Interface variants of a nanobody against an MmcQ/YjbR family protein

The target is an MmcQ/YjbR family DNA-binding protein from Alphaproteobacteria.

Target sequence: MTPARLRKHCLSLPGADCVVQWGDDQIYKIAGKMFAATDSACTRVSFKCSDEAFHVLVESGVGEPAPYLARAKWVQVSPAAMPPEELQMRLTQAYAIVRSKLTKKLQSALPPFDGGSLL

Starting nanobody (VHH) sequence: EVQLVESGGGVVQPGGSLRLSCAASGFTLSFLFMSWVRQAPGKGPEWVSSILGGVDVTVYADSVKGRFTISRDNSKNTLYLQMNSLRPEDTALYYCAKEPSLFSPTYDYSSQGTLVTVSS

All structures and outcomes here are computed predictions, and none is a laboratory measurement.

Trial 1 applies p.Leu52Trp (numbering is sequential along each chain) to the starting design, the initial reference. Binder Leu52 rests against target Trp22. The variant scores below the reference and has no reliable predicted pose. The indole is probably too bulky for the space beside Trp22.

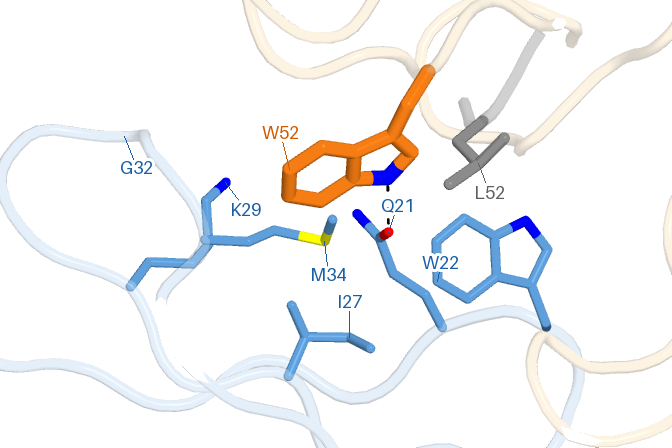
Binder edit p.Leu52Trp, with the old side chain in gray, the new one in orange and target residues, including Trp22, Lys29 and Met34, in blue. Dashes in these pictures mark polar contacts in a single prediction; the text counts only contacts that most of the models share.

In trial 2, p.Glu99Arg replaces a binder glutamate that hydrogen-bonds to target Tyr68. Predicted binding is far weaker, and the nanobody cannot be placed with confidence. A longer, positively charged side chain may fit poorly beside this tyrosine.

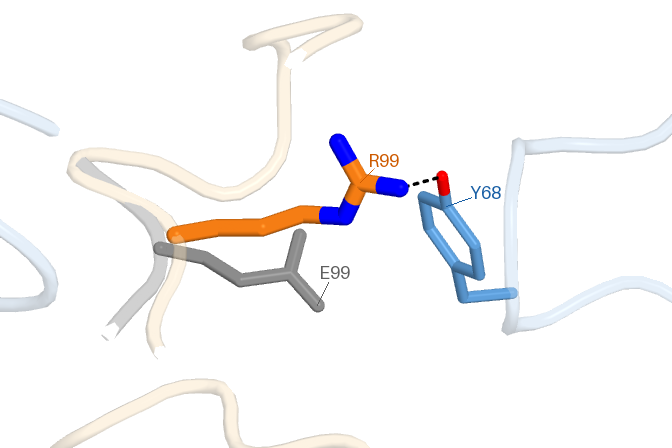
The p.Glu99Arg edit beside target Tyr68.

Trial 3 tests p.Ser101Tyr, where the binder serine forms a hydrogen bond with target Asp25. The variant scores below the reference. Its binding mode is uncertain, but a large ring could crowd a site that accommodates serine.

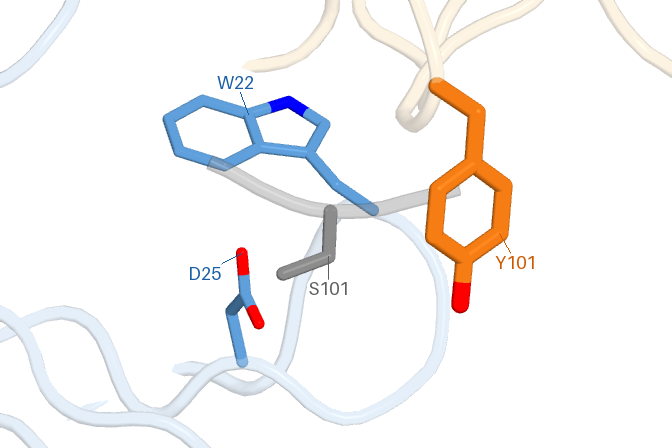
The p.Ser101Tyr variant laid onto the reference pose, with target Trp22 and Asp25.

Trial 4 introduces p.Pro100Lys at a binder proline that only grazes target Trp22 and Gly23. Predicted binding is stronger, and this variant becomes the reference. The lysine merely brushes Trp22, and the backbone hydrogen bond from binder Gly54 to target Lys29 is lost. The contacts do not explain the gain, although removing proline's backbone constraint might let the loop settle more easily.

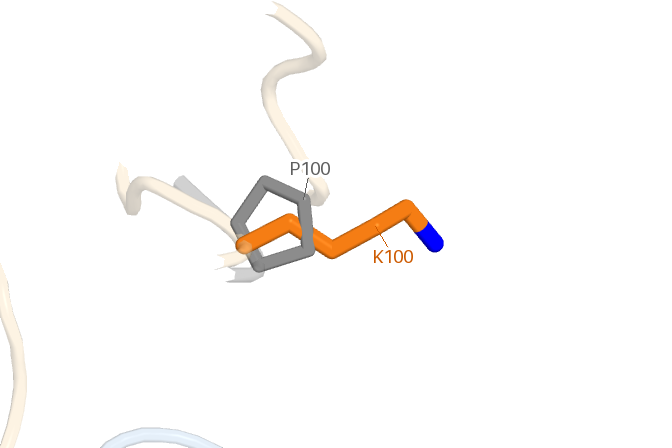
The p.Pro100Lys edit, with no target residue near enough to draw.

Trial 5 makes the edit p.Leu52Phe at the binder leucine lying against target Trp22. It scores below the reference. The phenylalanine meets target Met34 instead, and the pose shifts, bringing binder Phe31 onto target Val19, Gln21 and Lys29. Binder Gly53 and Val55 lose their hold on Trp22, and the salt bridge between binder Asp62 and target Arg71 breaks. As with tryptophan, an aromatic ring seems unable to take the leucine's place.

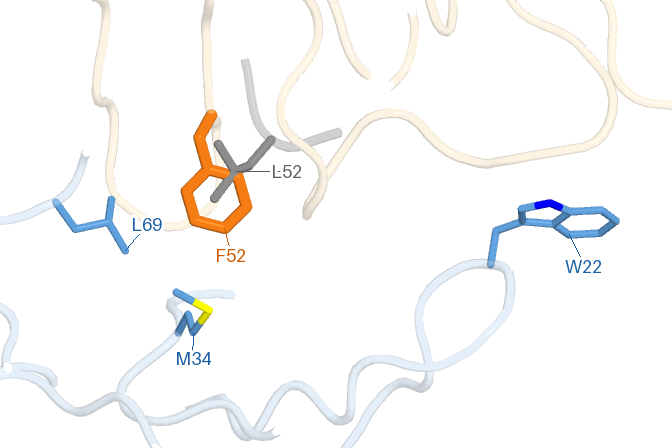
The p.Leu52Phe edit among target Trp22, Met34 and Leu69.

In trial 6, p.Phe33Val alters a binder ring that contacts both target Trp22 and Tyr68. Predicted binding is much weaker, and no dependable pose emerges. Valine is probably too small to span the two aromatic residues.

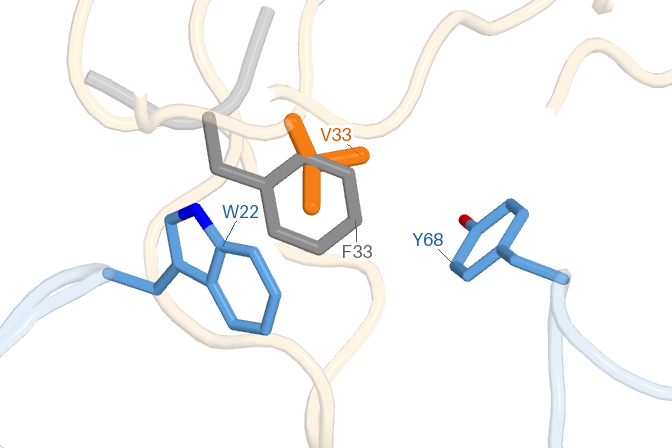
The p.Phe33Val edit with target Trp22 and Tyr68.

Trial 7 examines p.Val57Met, at a binder valine that scarcely reaches target Met34. The variant scores above the reference and replaces it. Met57 lies against target Leu69, binder Leu102 gains contact with Met34, and the bond from binder Gly54 to target Lys29 returns. The longer, flexible side chain likely reaches a hydrophobic patch that valine cannot.

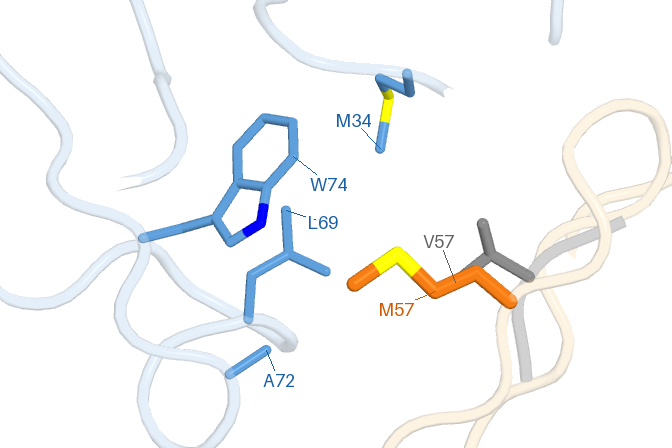
The p.Val57Met edit facing target Met34, Leu69, Ala72 and Trp74.

Trial 8, p.Gly54Asn, adds a side chain to the binder glycine whose backbone bonds to target Lys29. Predicted binding is about the same, and the reference is kept. Asn54 touches and hydrogen-bonds to target Gln21, and binder Lys100 gains a backbone bond to target Gly23. However, binder Gly53, Ser101 and Leu102 lose interactions with target Trp22, Asp25 and Leu69, respectively, so gains and losses may cancel.

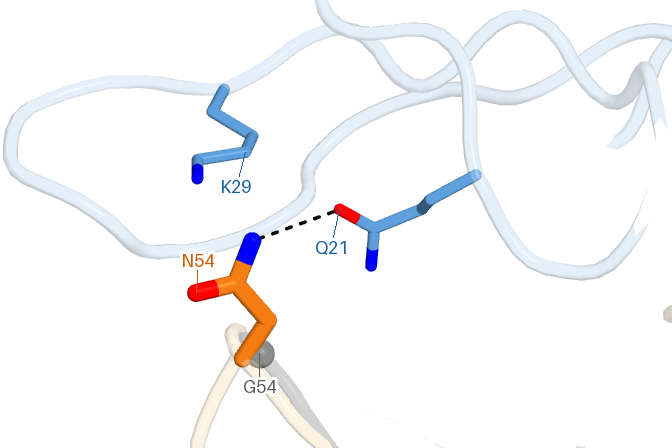
The p.Gly54Asn edit near target Gln21 and Lys29.

Trial 9 applies p.Leu52Phe to the reference now carrying Met57, in which binder Leu52 still contacts target Trp22. The variant scores far below the reference and yields no trustworthy pose. This supports the inference that the site suits leucine's size and shape better than a rigid ring.

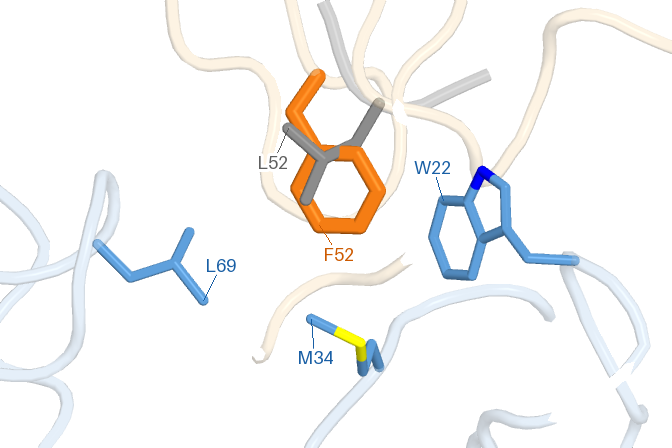
The p.Leu52Phe edit with target Trp22, Met34 and Leu69.

In trial 10, p.Leu32Ser replaces a binder leucine in only marginal contact with target Trp22. Predicted binding is stronger, and the edit joins Lys100 and Met57 in the reference. The serine is just as peripheral, but the backbone of binder Gly53 gains a hydrogen bond to target Gln21. Binder Gly54 and Ser101 lose their bonds to target Lys29 and Asp25, and binder Leu102 leaves target Met34. The benefit may be indirect, with a smaller residue letting the nearby loops adjust.

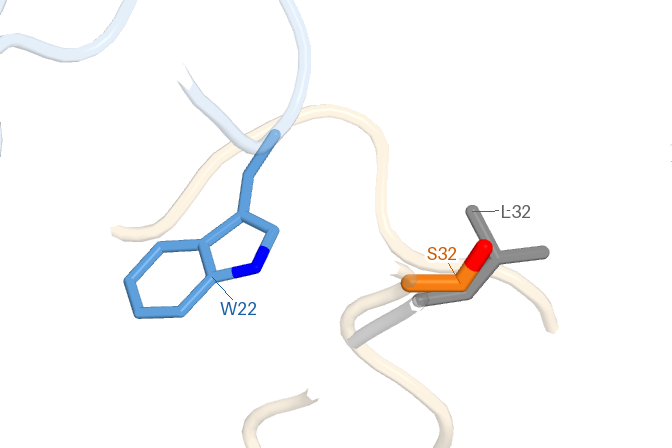
The p.Leu32Ser edit near target Trp22.

Trial 11 tests p.Ser50Arg at a binder serine that lightly touches target Tyr68. Predicted binding is far weaker, with no well-defined complex. There is probably too little room for a long, charged side chain here, since binder Phe33, Trp47 and Val59 already surround the tyrosine.

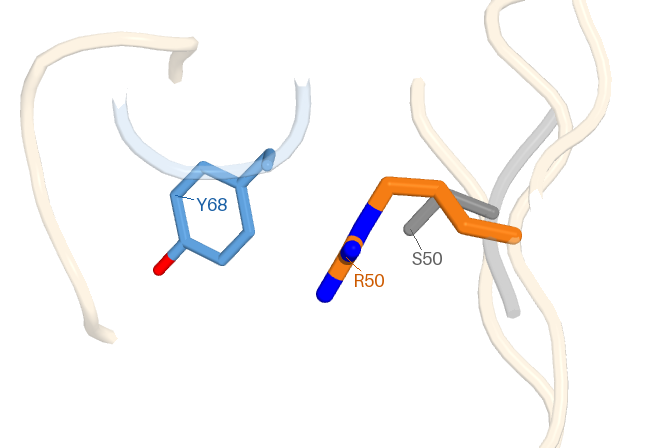
The p.Ser50Arg edit beside target Tyr68.

Trial 12 introduces p.Glu99Met, where the binder glutamate now both hydrogen-bonds to target Tyr68 and leans against it. The variant scores about level with the reference and is not carried forward. Methionine keeps the packing without the hydrogen bond, while binder Gly54 and Ser101 regain their bonds to target Lys29 and Asp25. The negative charge thus appears dispensable, which suggests that arginine's penalty comes from its size or positive charge.

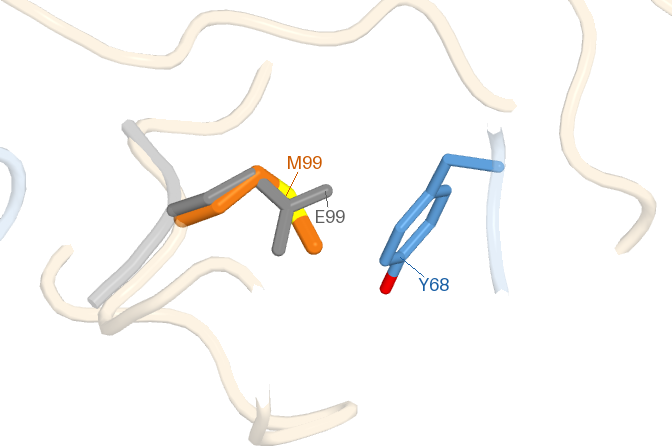
The p.Glu99Met edit beside target Tyr68.

In trial 13, p.Leu102Val shortens a binder residue that contacts target Trp22 and Leu69 and bonds through its backbone to target Asp25. It scores far below the reference. Valine keeps all these partners, although binder Met57 loses a contact it has by now made with target Trp74. The contacts do not account for so large a drop; the shorter, beta-branched side chain may fill the site less completely.

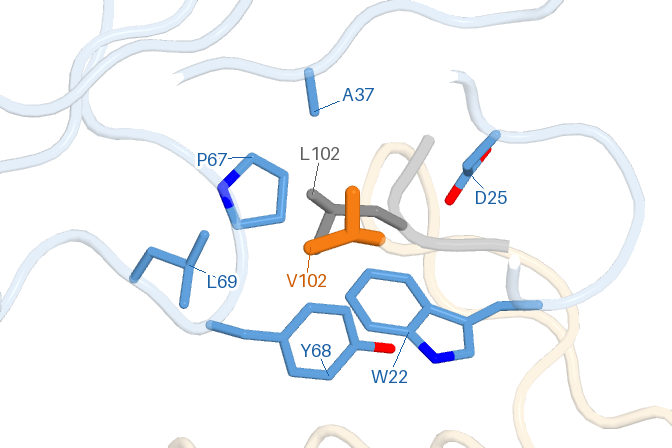
The p.Leu102Val edit among target residues including Trp22, Asp25, Tyr68 and Leu69.

Trial 14, p.Met57Arg, changes the binder methionine that sits against target Leu69 and Trp74. Predicted binding is weaker. Arginine only skims these residues and target Met34 and Ala72. Despite some new contacts elsewhere, binder Phe31 and Gly53 lose backbone bonds to target Trp22 and Gln21, respectively. The patch seems to need nonpolar character as well as reach.

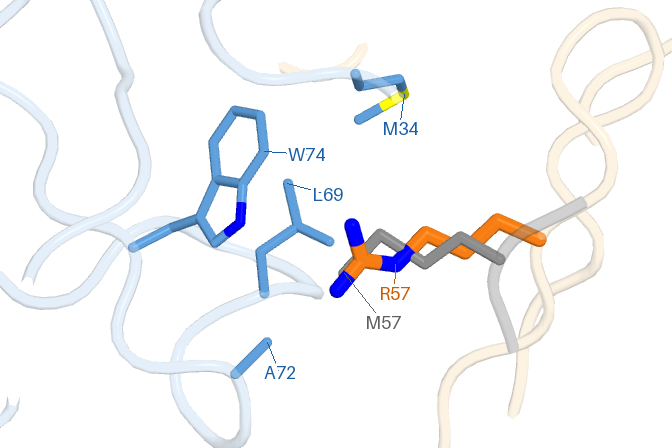
The p.Met57Arg edit facing target Met34, Leu69, Ala72 and Trp74.

Trial 15 applies p.Phe33Ile to the binder ring that bridges target Trp22 and Tyr68. The variant scores far below the reference. Isoleucine retains Trp22 but loses Tyr68, and binder Val55 parts from target Lys29. Together with the valine result, this suggests that hydrophobicity alone is insufficient and that a broad ring is needed to engage both partners.

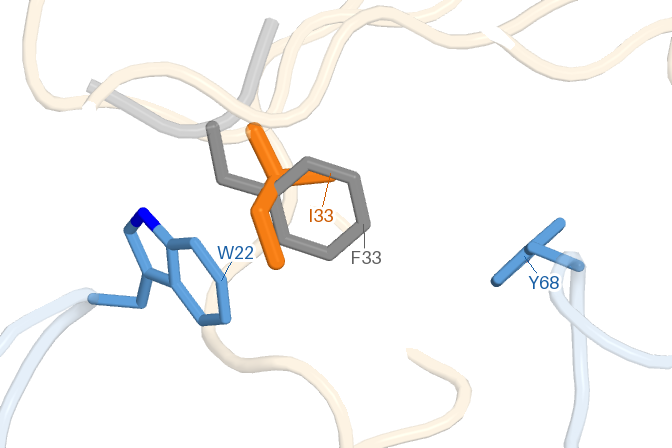
The p.Phe33Ile edit with target Trp22 and Tyr68.

In trial 16, p.Phe31Tyr adds a hydroxyl to a binder residue whose backbone hydrogen-bonds to target Trp22. Predicted binding is essentially unchanged, and the reference stands. The contacts are also the same, presumably because a main-chain bond is insensitive to the tip of the ring.

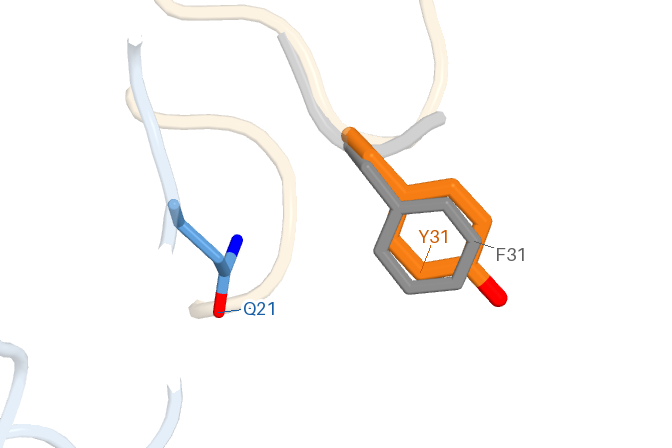
The p.Phe31Tyr edit near target Gln21.

Trial 17 tests p.Gly53Ile at the binder glycine whose backbone bonds to target Gln21 and Trp22. It scores below the reference. Both bonds give way to glancing contact, although binder Leu102 picks up target Met34. A branched side chain probably hinders the loop shape or close approach that these bonds require.

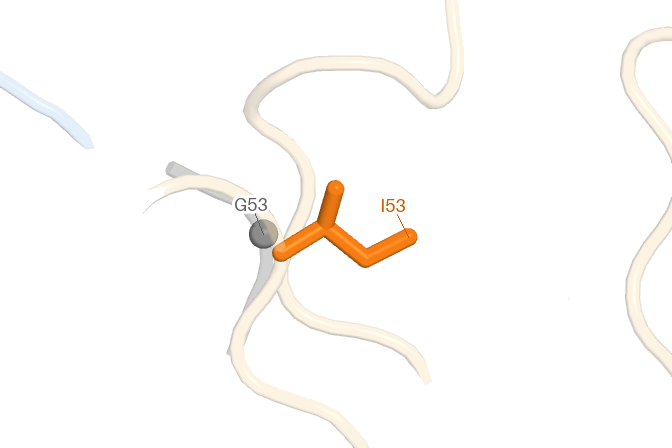
The p.Gly53Ile edit, with no target residue near enough to draw.

The best design overall is the variant from trial 10, which carries p.Leu32Ser + p.Val57Met + p.Pro100Lys. It scores far above the starting design, and its interface is predicted with confidence.

Final sequence: EVQLVESGGGVVQPGGSLRLSCAASGFTLSFSFMSWVRQAPGKGPEWVSSILGGVDMTVYADSVKGRFTISRDNSKNTLYLQMNSLRPEDTALYYCAKEKSLFSPTYDYSSQGTLVTVSS

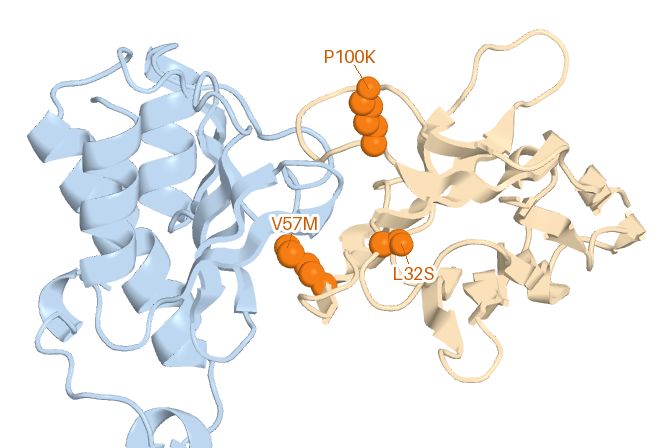
The whole final complex, with the target in pale blue, the binder in pale orange and the side chains that differ from the start as orange spheres.

The predictions favor a binder that fits closely around target Trp22 and Tyr68. Binder position 33 does best with a phenylalanine spanning both, and positions 52 and 102 with leucines against Trp22. Position 57 favors a long nonpolar side chain, such as methionine, that reaches target Leu69 and Trp74. Glycine at binder position 53 preserves backbone bonds to target Gln21 and Trp22. Serine at 32 and lysine at 100 are preferred to leucine and proline, despite little direct contact.

Other modelled contacts are untested by any edit. Binder Trp47 and Val59 flank target Tyr68, binder Val55 meets target Trp22, Lys29 and Met34, and binder Asp62 pairs with target Arg71. Binder Phe103 covers a broad target surface that includes Ala37, Arg44 and Gln76.

On the binder, the predictions tolerate tyrosine at 31, asparagine at 54 and methionine at 99 without clear gain. They favor avoiding aromatic rings at 52, tyrosine at 101, beta-branched replacements at 33, 53 and 102, and arginine at 50, 57 or 99, where it would face the target's aromatic and nonpolar surface.